Researcher: The target is the Replication factor-A protein 1 N-terminal domain-containing protein from Cotesia.

Target sequence: MDPILSWRAMEQITEQGLKVEKPNLQFLGFKKVMCADKERYRVFLNDGITGNSFAMLAPELNHLITNNILTMYSIIQINRYGLSEAKKGDEIINVMVILDLKIQRPGREVPGEINFASE

Starting minibinder: QFSLSNVETFVKQYLQNPEGFEKGIASVAKKEDDDDPDIRKLARRIKKDLLKAKAIAQKIIKANQ

Co-folded model of the target and the binder:
């Protein structure tokens, strides 16, 4: 039985400042970024609204991306997170920093070029 | 075909809240114009899967009428 996603959890955490305990989210993908010459991963999460929401992995979790453990469409539970401020243009926004997660259901293998062509 | 299990969660999300799902599609579509080509490619893939899920959900709704 697939875990139920925590409806609007990203909005509640990052915009409303609410403490949401152990939200269930779906990993949609990542973007590698360099922060102060350190490798970081911005991650895209689905919280039931299907809009993309922004989070960052703590560096201790980078191995989940680099070793292909956390794959596209995996459903995860966030066991521990914090908030950090980031500058987006002229505004200050909150970014969820994931400190610990559990993969509740692995996603399918990341689709290759074939999935885009076979349609 | 082989992709149906990939979008199962999205199908459930559409059935639960179609209006919210449409807003999610629009949000992903904005990322198709991102400055980063990797982000554009990811957005196109996610949007494709969202649209597949919407079509499947709409067929389910019609079949239950």
């Amino acid at each position: 039985m697939d875990p139920i996603l925590s409806w609007r959890a990203m909005e509640q955490i990052t915009e409303q400042g609410l403490k949401v305990e152990k939200p269930n989210l779906q990993f949609l993908g990542f973007k590698k970024v360099m922060c102060a010459d350190k490798e970081r991963y911005r991650v895209f999460l689905n919280d039931g609204i299907t809009g993309n929401s922004f989070a960052m992995l703590a560096p201790e979790l980078n191995h989940l991306i680099t070793n292909n453990i956390l794959t596209m469409y995996s459903i995860i539970q966030i066991n521990r997170y914090g908030l950090s401020e980031a500058k987006k243009g002229d505004e200050i926004i909150n970014v969820m920093v994931i400190l610990d997660l559990k993969i509740q259901r692995p996603g399918r293998e990341v689709p290759g070029e074939i999935n885009f062509a076979s349609e | 075909q082989f992709s149906l299990s990939n979008v199962e969660t999205f199908v459930k999300q559409y059935l639960q809240n179609p209006e919210g799902f449409e807003k999610g599609i629009a949000s992903v579509a904005k990322k198709e114009d991102d400055d980063d080509p990797d982000i554009r490619k990811l957005a196109r893939r996610i949007k494709k899967d969202l649209l597949k899920a919407k079509a499947i959900a709409q067929k389910i709704i019609k079949a239950n009428q």

Modeller: All structures and effects here come from comparing computed predictions, not from measurements.

Researcher: The first candidate has F21→Y + I39→N, in the binder's second and third helices. What do the old residues touch?

Modeller: That is unclear, since the starting design has no reliable placement on the target. The candidate is predicted to bind worse. It has none either, so contacts offer no explanation, and we keep the start.

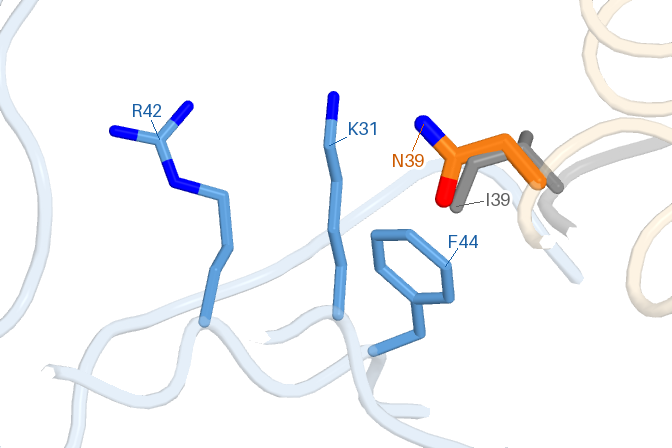
Binder I39→N with target K31, R42 and F44, showing the old side chain in gray, the new in orange and target residues in blue. These views use one predicted model apiece and draw its polar contacts as dashes; the text counts only contacts that most of the models share.

Researcher: What about N6→Q + K48→R, in the first and third helices?

Modeller: Their contacts are equally uncertain. Predicted binding is about the same. Both substitutions conserve the side chain's chemistry, the placement stays unresolved, and neither is kept.

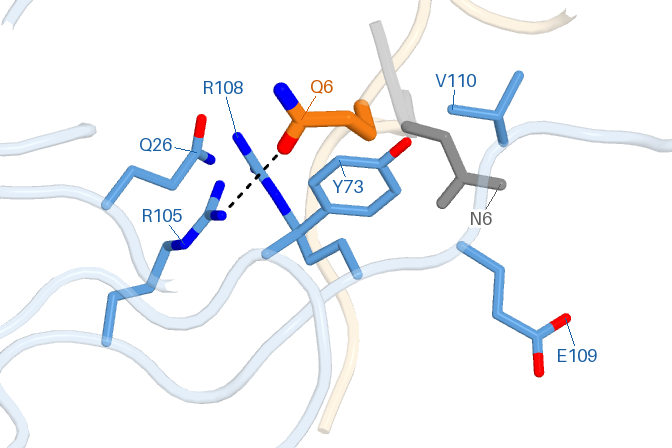
Binder N6→Q with target Q26, Y73, R105 and R108.

Researcher: And T9→Q + G24→L, in the first and second helices?

Modeller: Again, the old residues have no assignable partners. This candidate is predicted to bind far better and becomes the working design. Binder Q9 hydrogen-bonds to target Q26 and R105. Binder L24 rests against target N46, I49 and T50, with a backbone hydrogen bond to that I49. Glutamine's longer polar reach and leucine's nonpolar surface may together anchor the helices, though their contributions can't be separated.

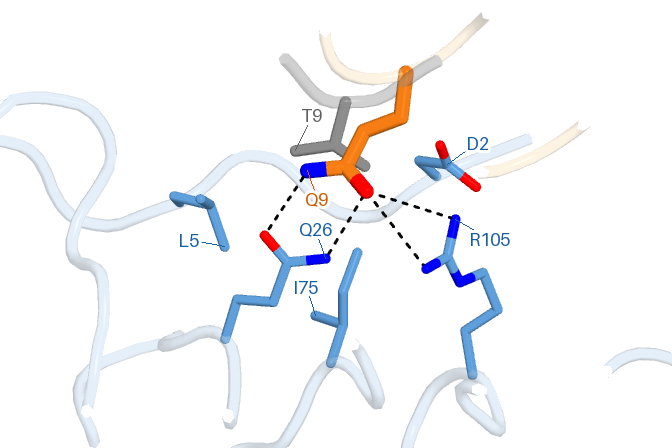
Binder T9→Q with target L5, Q26, I75 and R105.

Researcher: Binder S27, in the second helix, hydrogen-bonds to the backbone of target G51. What does S27→Q do?

Modeller: It is predicted to bind worse. Glutamine loses that bond and only grazes target F44, T50 and G51. The binder shifts, losing its L24's packing against target I49 and its D36's salt bridge to target K31. The longer side chain probably fits this close approach poorly.

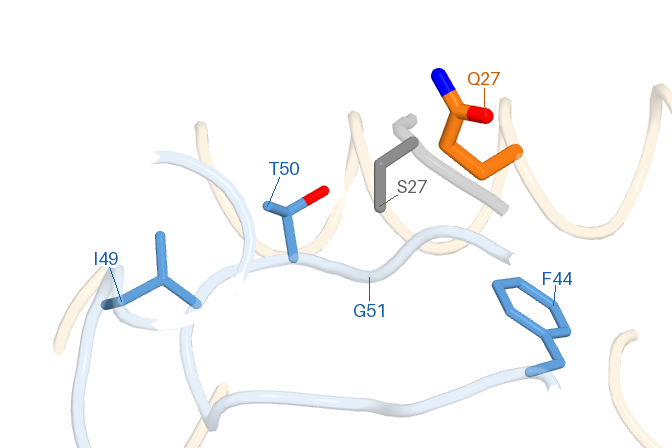
Binder S27→Q with target F44, T50 and G51.

Researcher: Next is F10→W + I46→Y. Binder F10 lies against target Q26 and Y73, and binder I46, in the third helix, against target L28, F44 and M72.

Modeller: The prediction is much worse binding, with no dependable placement left. Both side chains grow, so crowding is plausible, but either could be responsible.

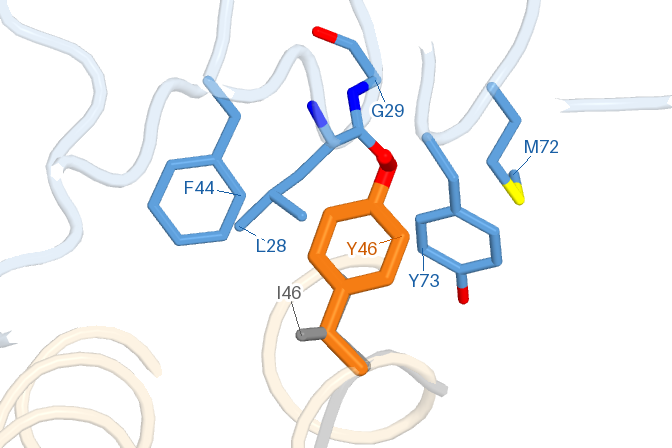
Binder I46→Y with target L28, F44, M72 and Y73.

Researcher: How about L42→I + R45→K in the third helix? Binder L42 touches target G29, while binder R45 touches target M72 and sits near the like-charged target R108.

Modeller: That pair is expected to bind worse. Binder I42 meets target F44 instead of G29, and binder K45 keeps the M72 contact while escaping the nearby positive charge. Isoleucine's earlier branch may fit less well, but the contacts don't settle it.

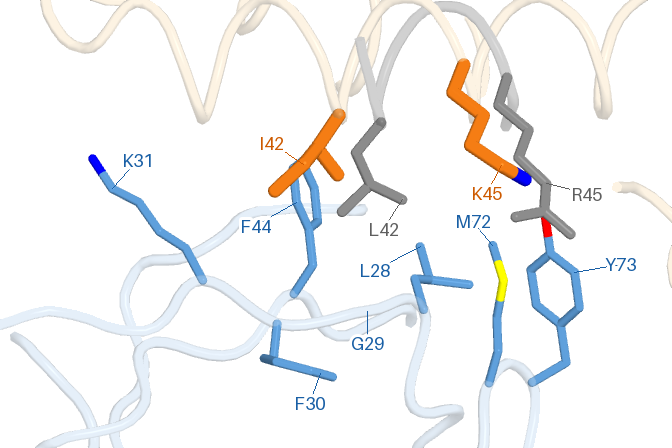
Binder L42→I + R45→K with target G29, F44 and M72.

Researcher: Suppose binder S27, with its bond to target G51, changes through S27→H.

Modeller: Predicted binding is worse. Histidine keeps the bond and touches target T50, but binder K31 loses contact with target F44. As with glutamine, extra bulk here may disturb neighbouring contacts.

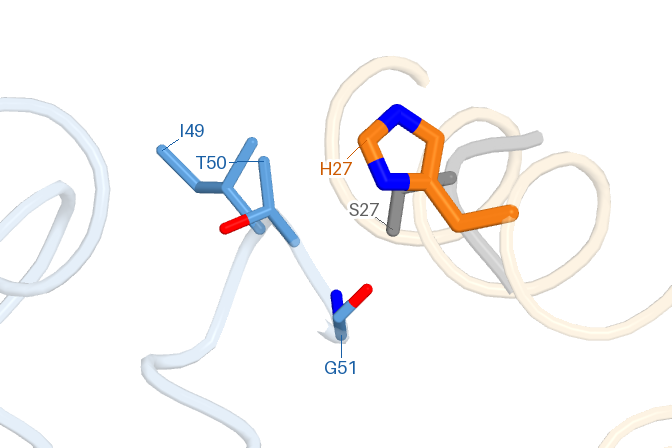
Binder S27→H with target I49, T50 and G51.

Researcher: What happens with I46→E alone, where the binder meets target L28, F44 and M72?

Modeller: The candidate is predicted to bind far worse and has no settled position on the target. Burying a carboxylate against those nonpolar side chains would strip away its water without supplying a counter-charge, which probably explains the loss.

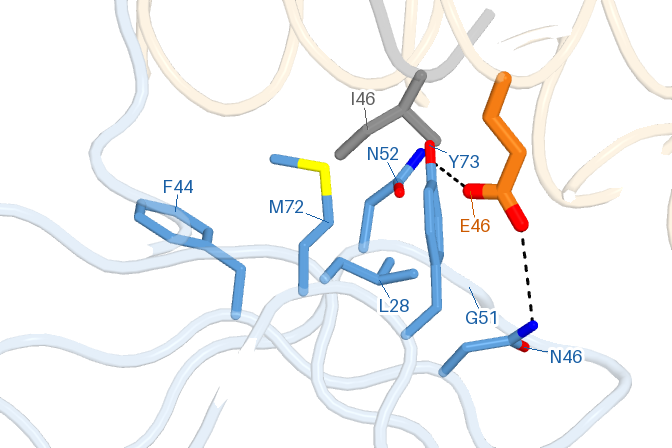
Binder I46→E with target L28, F44 and M72.

Researcher: Now L4→M + D36→I, both in loops. Binder L4 brushes target I114, and binder D36 forms a salt bridge with target K31.

Modeller: Much worse binding is predicted, and the placement becomes unreliable. Isoleucine can't pair with lysine's charge, making the lost bridge the likelier cause, though methionine may contribute.

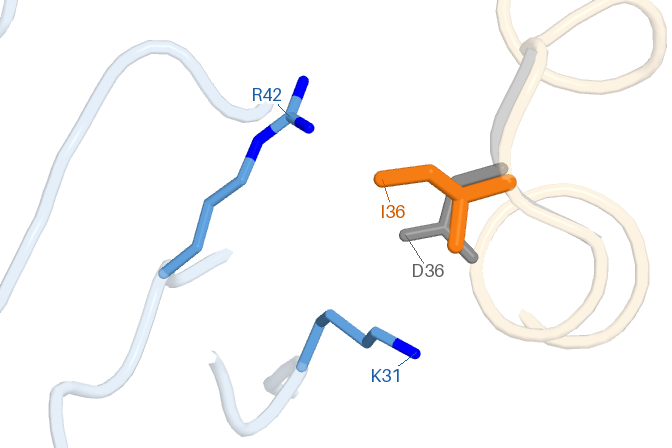
Binder D36→I, laid onto the earlier design's pose, with target K31 and R42.

Researcher: And L4→F + S27→H, changing those contacts with target I114 and G51?

Modeller: This is predicted to bind worse. Binder F4 finds no lasting partner. Binder H27 touches target N52 without bonding to G51, and binder I46 loses target F44. Histidine was already unfavorable alone, so it could account for the result.

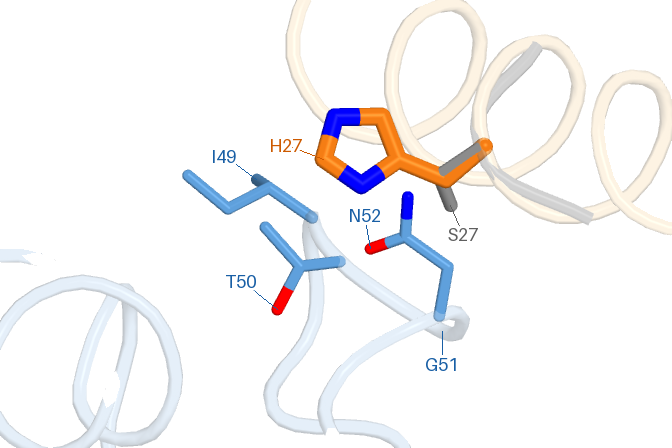
Binder S27→H with target T50, G51 and N52.

Researcher: Binder K12, in the first helix, has no consistent target partner. What about K12→Y?

Modeller: It is predicted to bind better, so Y12 joins the working design. Tyrosine only skims target D2 and I4, but the binder shifts. Its N6 gains a hydrogen bond to target E109, its Q13 meets target L5, and its Q9 trades the bond to target Q26 for contact with target I75. The benefit may come from this reseating.

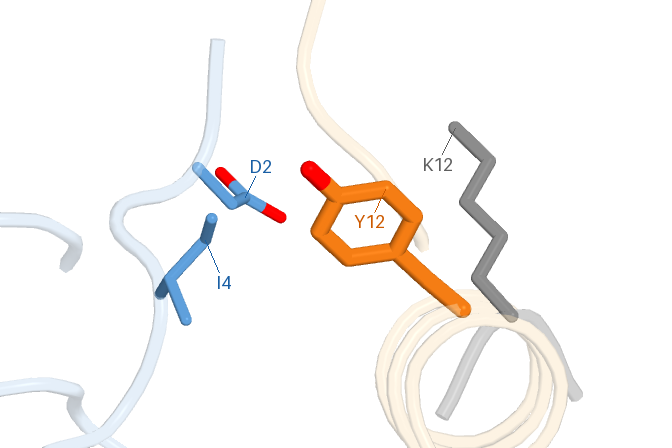
Binder K12→Y with target D2 and I4.

Researcher: Consider G20→F + L42→Y. Binder G20, in the second helix, lightly touches target G48 and I49, and binder L42 now lies against target G29 and F44.

Modeller: Binding is predicted to be far worse. Binder F20 reaches target W7 and I49, and binder Y42 adds target F30. However, hydrogen bonds from binder N6 to target E109 and binder Q13 to target Q26 disappear. The added rings may displace the first helix, so extra contact needn't mean a better fit.

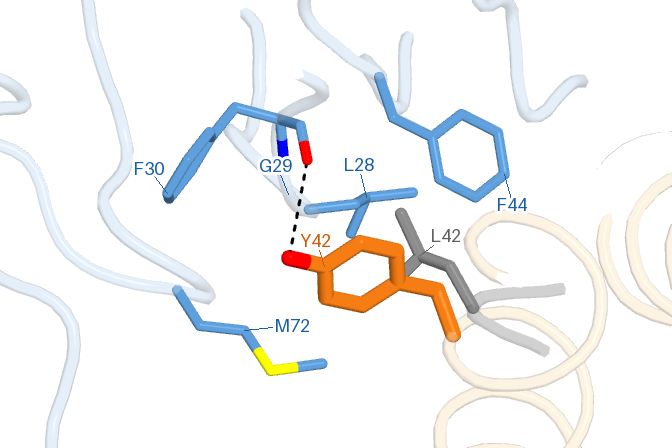
Binder L42→Y with target G29, F30 and F44.

Researcher: What of V7→K + D49→H? Binder V7, in the first helix, has no regular partner, while binder D49, in the third, touches and hydrogen-bonds to target Y73.

Modeller: Together they are predicted to bind better, and both carry forward. Binder K7 forms a salt bridge with target E119, binder H49 keeps the Y73 bond, and both touch target F116. Binder K52 also pairs with E119. Adding a positive charge and removing a negative one may suit this acidic end of the target.

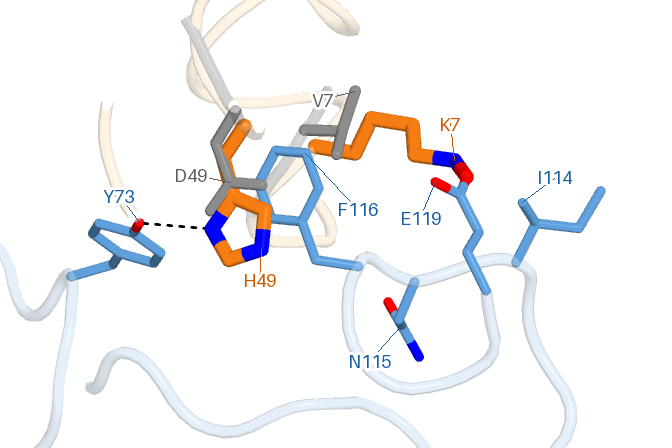
Binder D49→H + V7→K with target Y73, F116 and E119.

Researcher: Then Q16→N + L24→E. Binder Q16, in the first helix, grazes target I4 and W7. Binder L24 still sits against target N46, I49 and T50, backbone-bonded to I49.

Modeller: The candidate is expected to bind much worse and can't be reliably placed. I suspect the charged glutamate can't replace leucine's nonpolar packing, although it isn't isolated here.

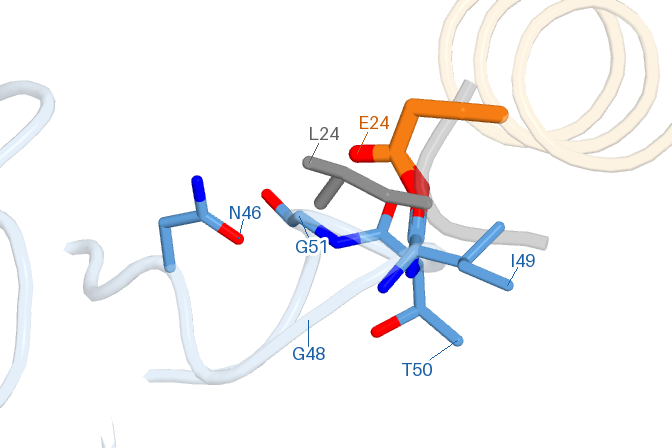
Binder L24→E with target N46, I49 and T50.

Researcher: How does S5→L + D36→T fare? Binder S5, in the opening loop, skims target R105, I114 and N115, and binder D36 pairs with target K31.

Modeller: Far worse binding is predicted, with the placement again lost. Both candidates lacking the aspartate fare this way, suggesting its charge matters, but each carries another substitution.

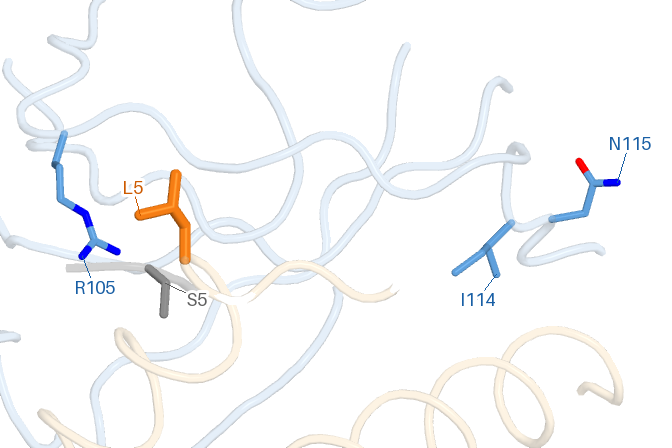
Binder S5→L with target R105, I114 and N115.

Researcher: Next, F10→M + I46→Y. Binder F10 currently contacts target Q26, Y73 and F116, and binder I46 contacts target L28 and F44.

Modeller: This is predicted to bind much worse. Binder M10 retains only target Y73. Binder Y46 keeps target L28, touches Y73 and hydrogen-bonds to target N46, but leaves F44, while binder Q13 loses its own bond to N46. Tyrosine may be too large and polar here, though methionine could share the blame.

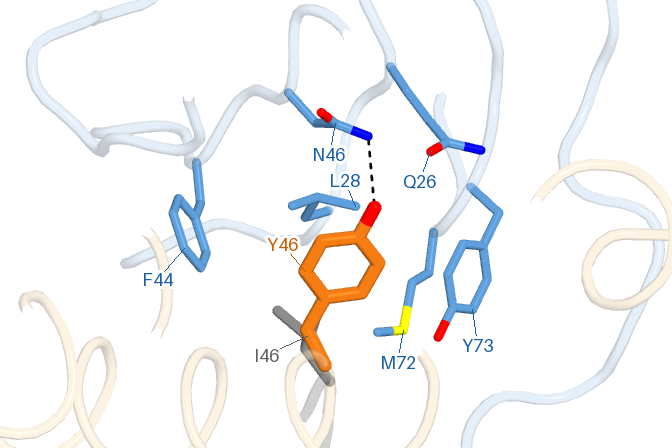
Binder I46→Y with target L28, F44, N46 and Y73.

Researcher: What about F10→L + K31→Q? Binder F10 has those same partners. Binder K31, in the second helix, touches target F44 near the positively charged target R42.

Modeller: Predicted binding is better, and the working design takes both. Binder L10 keeps only target Y73. Binder Q31 touches target F44 and N52 and hydrogen-bonds to target S53's side chain and backbone. Binder D34 gains a salt bridge to target R42. Replacing repulsion with hydrogen bonds is a plausible reason, though leucine's share is unknown.

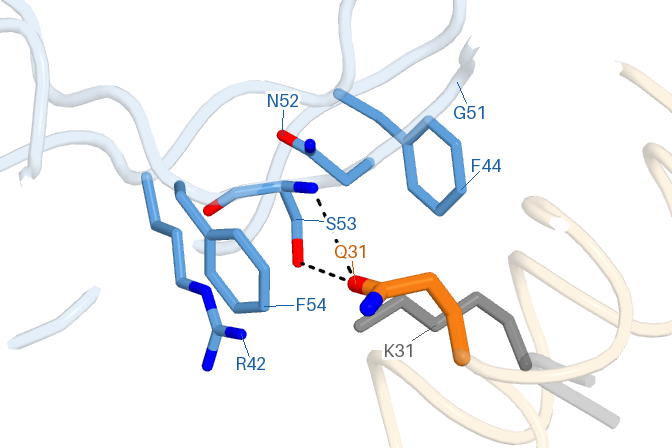
Binder K31→Q with target R42, F44, N52 and S53.

Researcher: And Q31→Y + I46→V, with binder Q31 bonded that way and binder I46 against target L28 and F44?

Modeller: Predicted binding is essentially unchanged, so neither is adopted. Binder Y31 lies against target F44, N52 and S53, keeping the bond to S53's backbone, while binder V46 retains only target L28. Smaller nonpolar valine seems tolerated, although gains and losses may cancel.

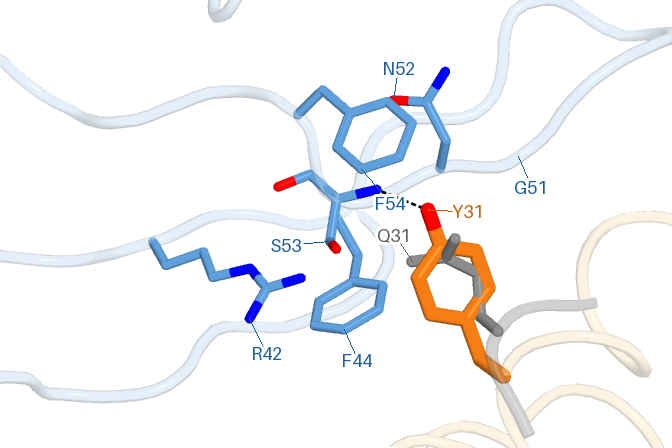
Binder Q31→Y with target F44, N52 and S53.

Researcher: What does F2→A + N6→L do? Binder F2, in the opening loop, brushes target D2. Binder N6 touches target Y73, G107 and R108, and hydrogen-bonds to R108's backbone.

Modeller: It is predicted to bind worse. Binder A2 has no stable contact, binder L6 keeps only target Y73, and binder L4's backbone bond to target R105 disappears. Leucine lacks asparagine's amide, which probably helps hold this end in place, though alanine's effect isn't separable.

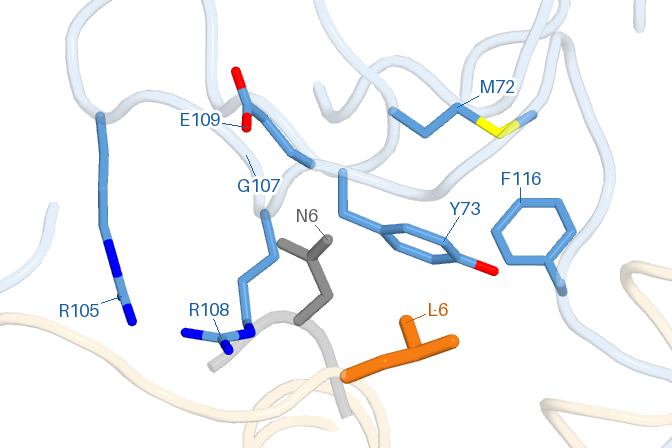
Binder N6→L with target Y73, R105, G107 and R108.

Researcher: Which design is best overall?

Modeller: The one carrying V7→K + T9→Q + F10→L + K12→Y + G24→L + K31→Q + D49→H. It is predicted to bind far better than the start, with a confidently modelled interface.

Final sequence: QFSLSNKEQLVYQYLQNPEGFEKLIASVAKQEDDDDPDIRKLARRIKKHLLKAKAIAQKIIKANQ

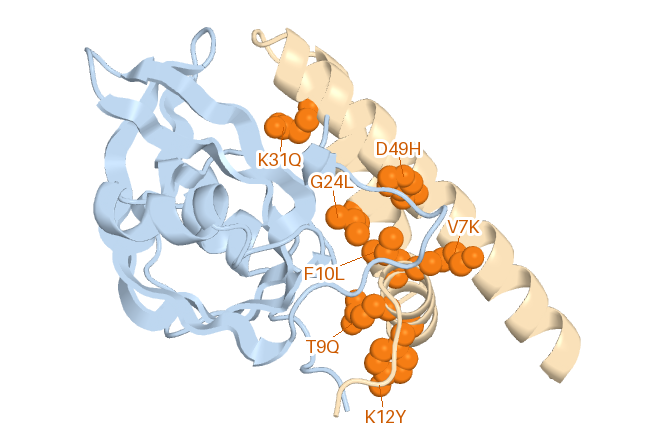
The final complex, with the target pale blue, the binder pale orange and side chains that differ from the start as orange spheres.

Researcher: So what does this target want from a binder?

Modeller: The predictions favor nonpolar side chains of moderate size at binder 24, against target I49, and at binder 42 and 46, against target G29, L28 and F44. Around them, they favor polar partners: binder N6 for target R108's backbone, Q9 and Q13 for target Q26, a small S27 for target G51, Q31 for target S53, and H49 for target Y73. Acidic binder residues 34, 36 and 38 complement target R42 and K31, while binder R45 pairs with target E119 in the final model. Tyrosine at binder 12 seems to help indirectly.

The clearest things to avoid are a negative charge at binder 46 and larger side chains at 27. Paired substitutions also caution against glutamate at 24, tyrosine at 42 or 46, and removing the binder's N6 amide or D36 charge.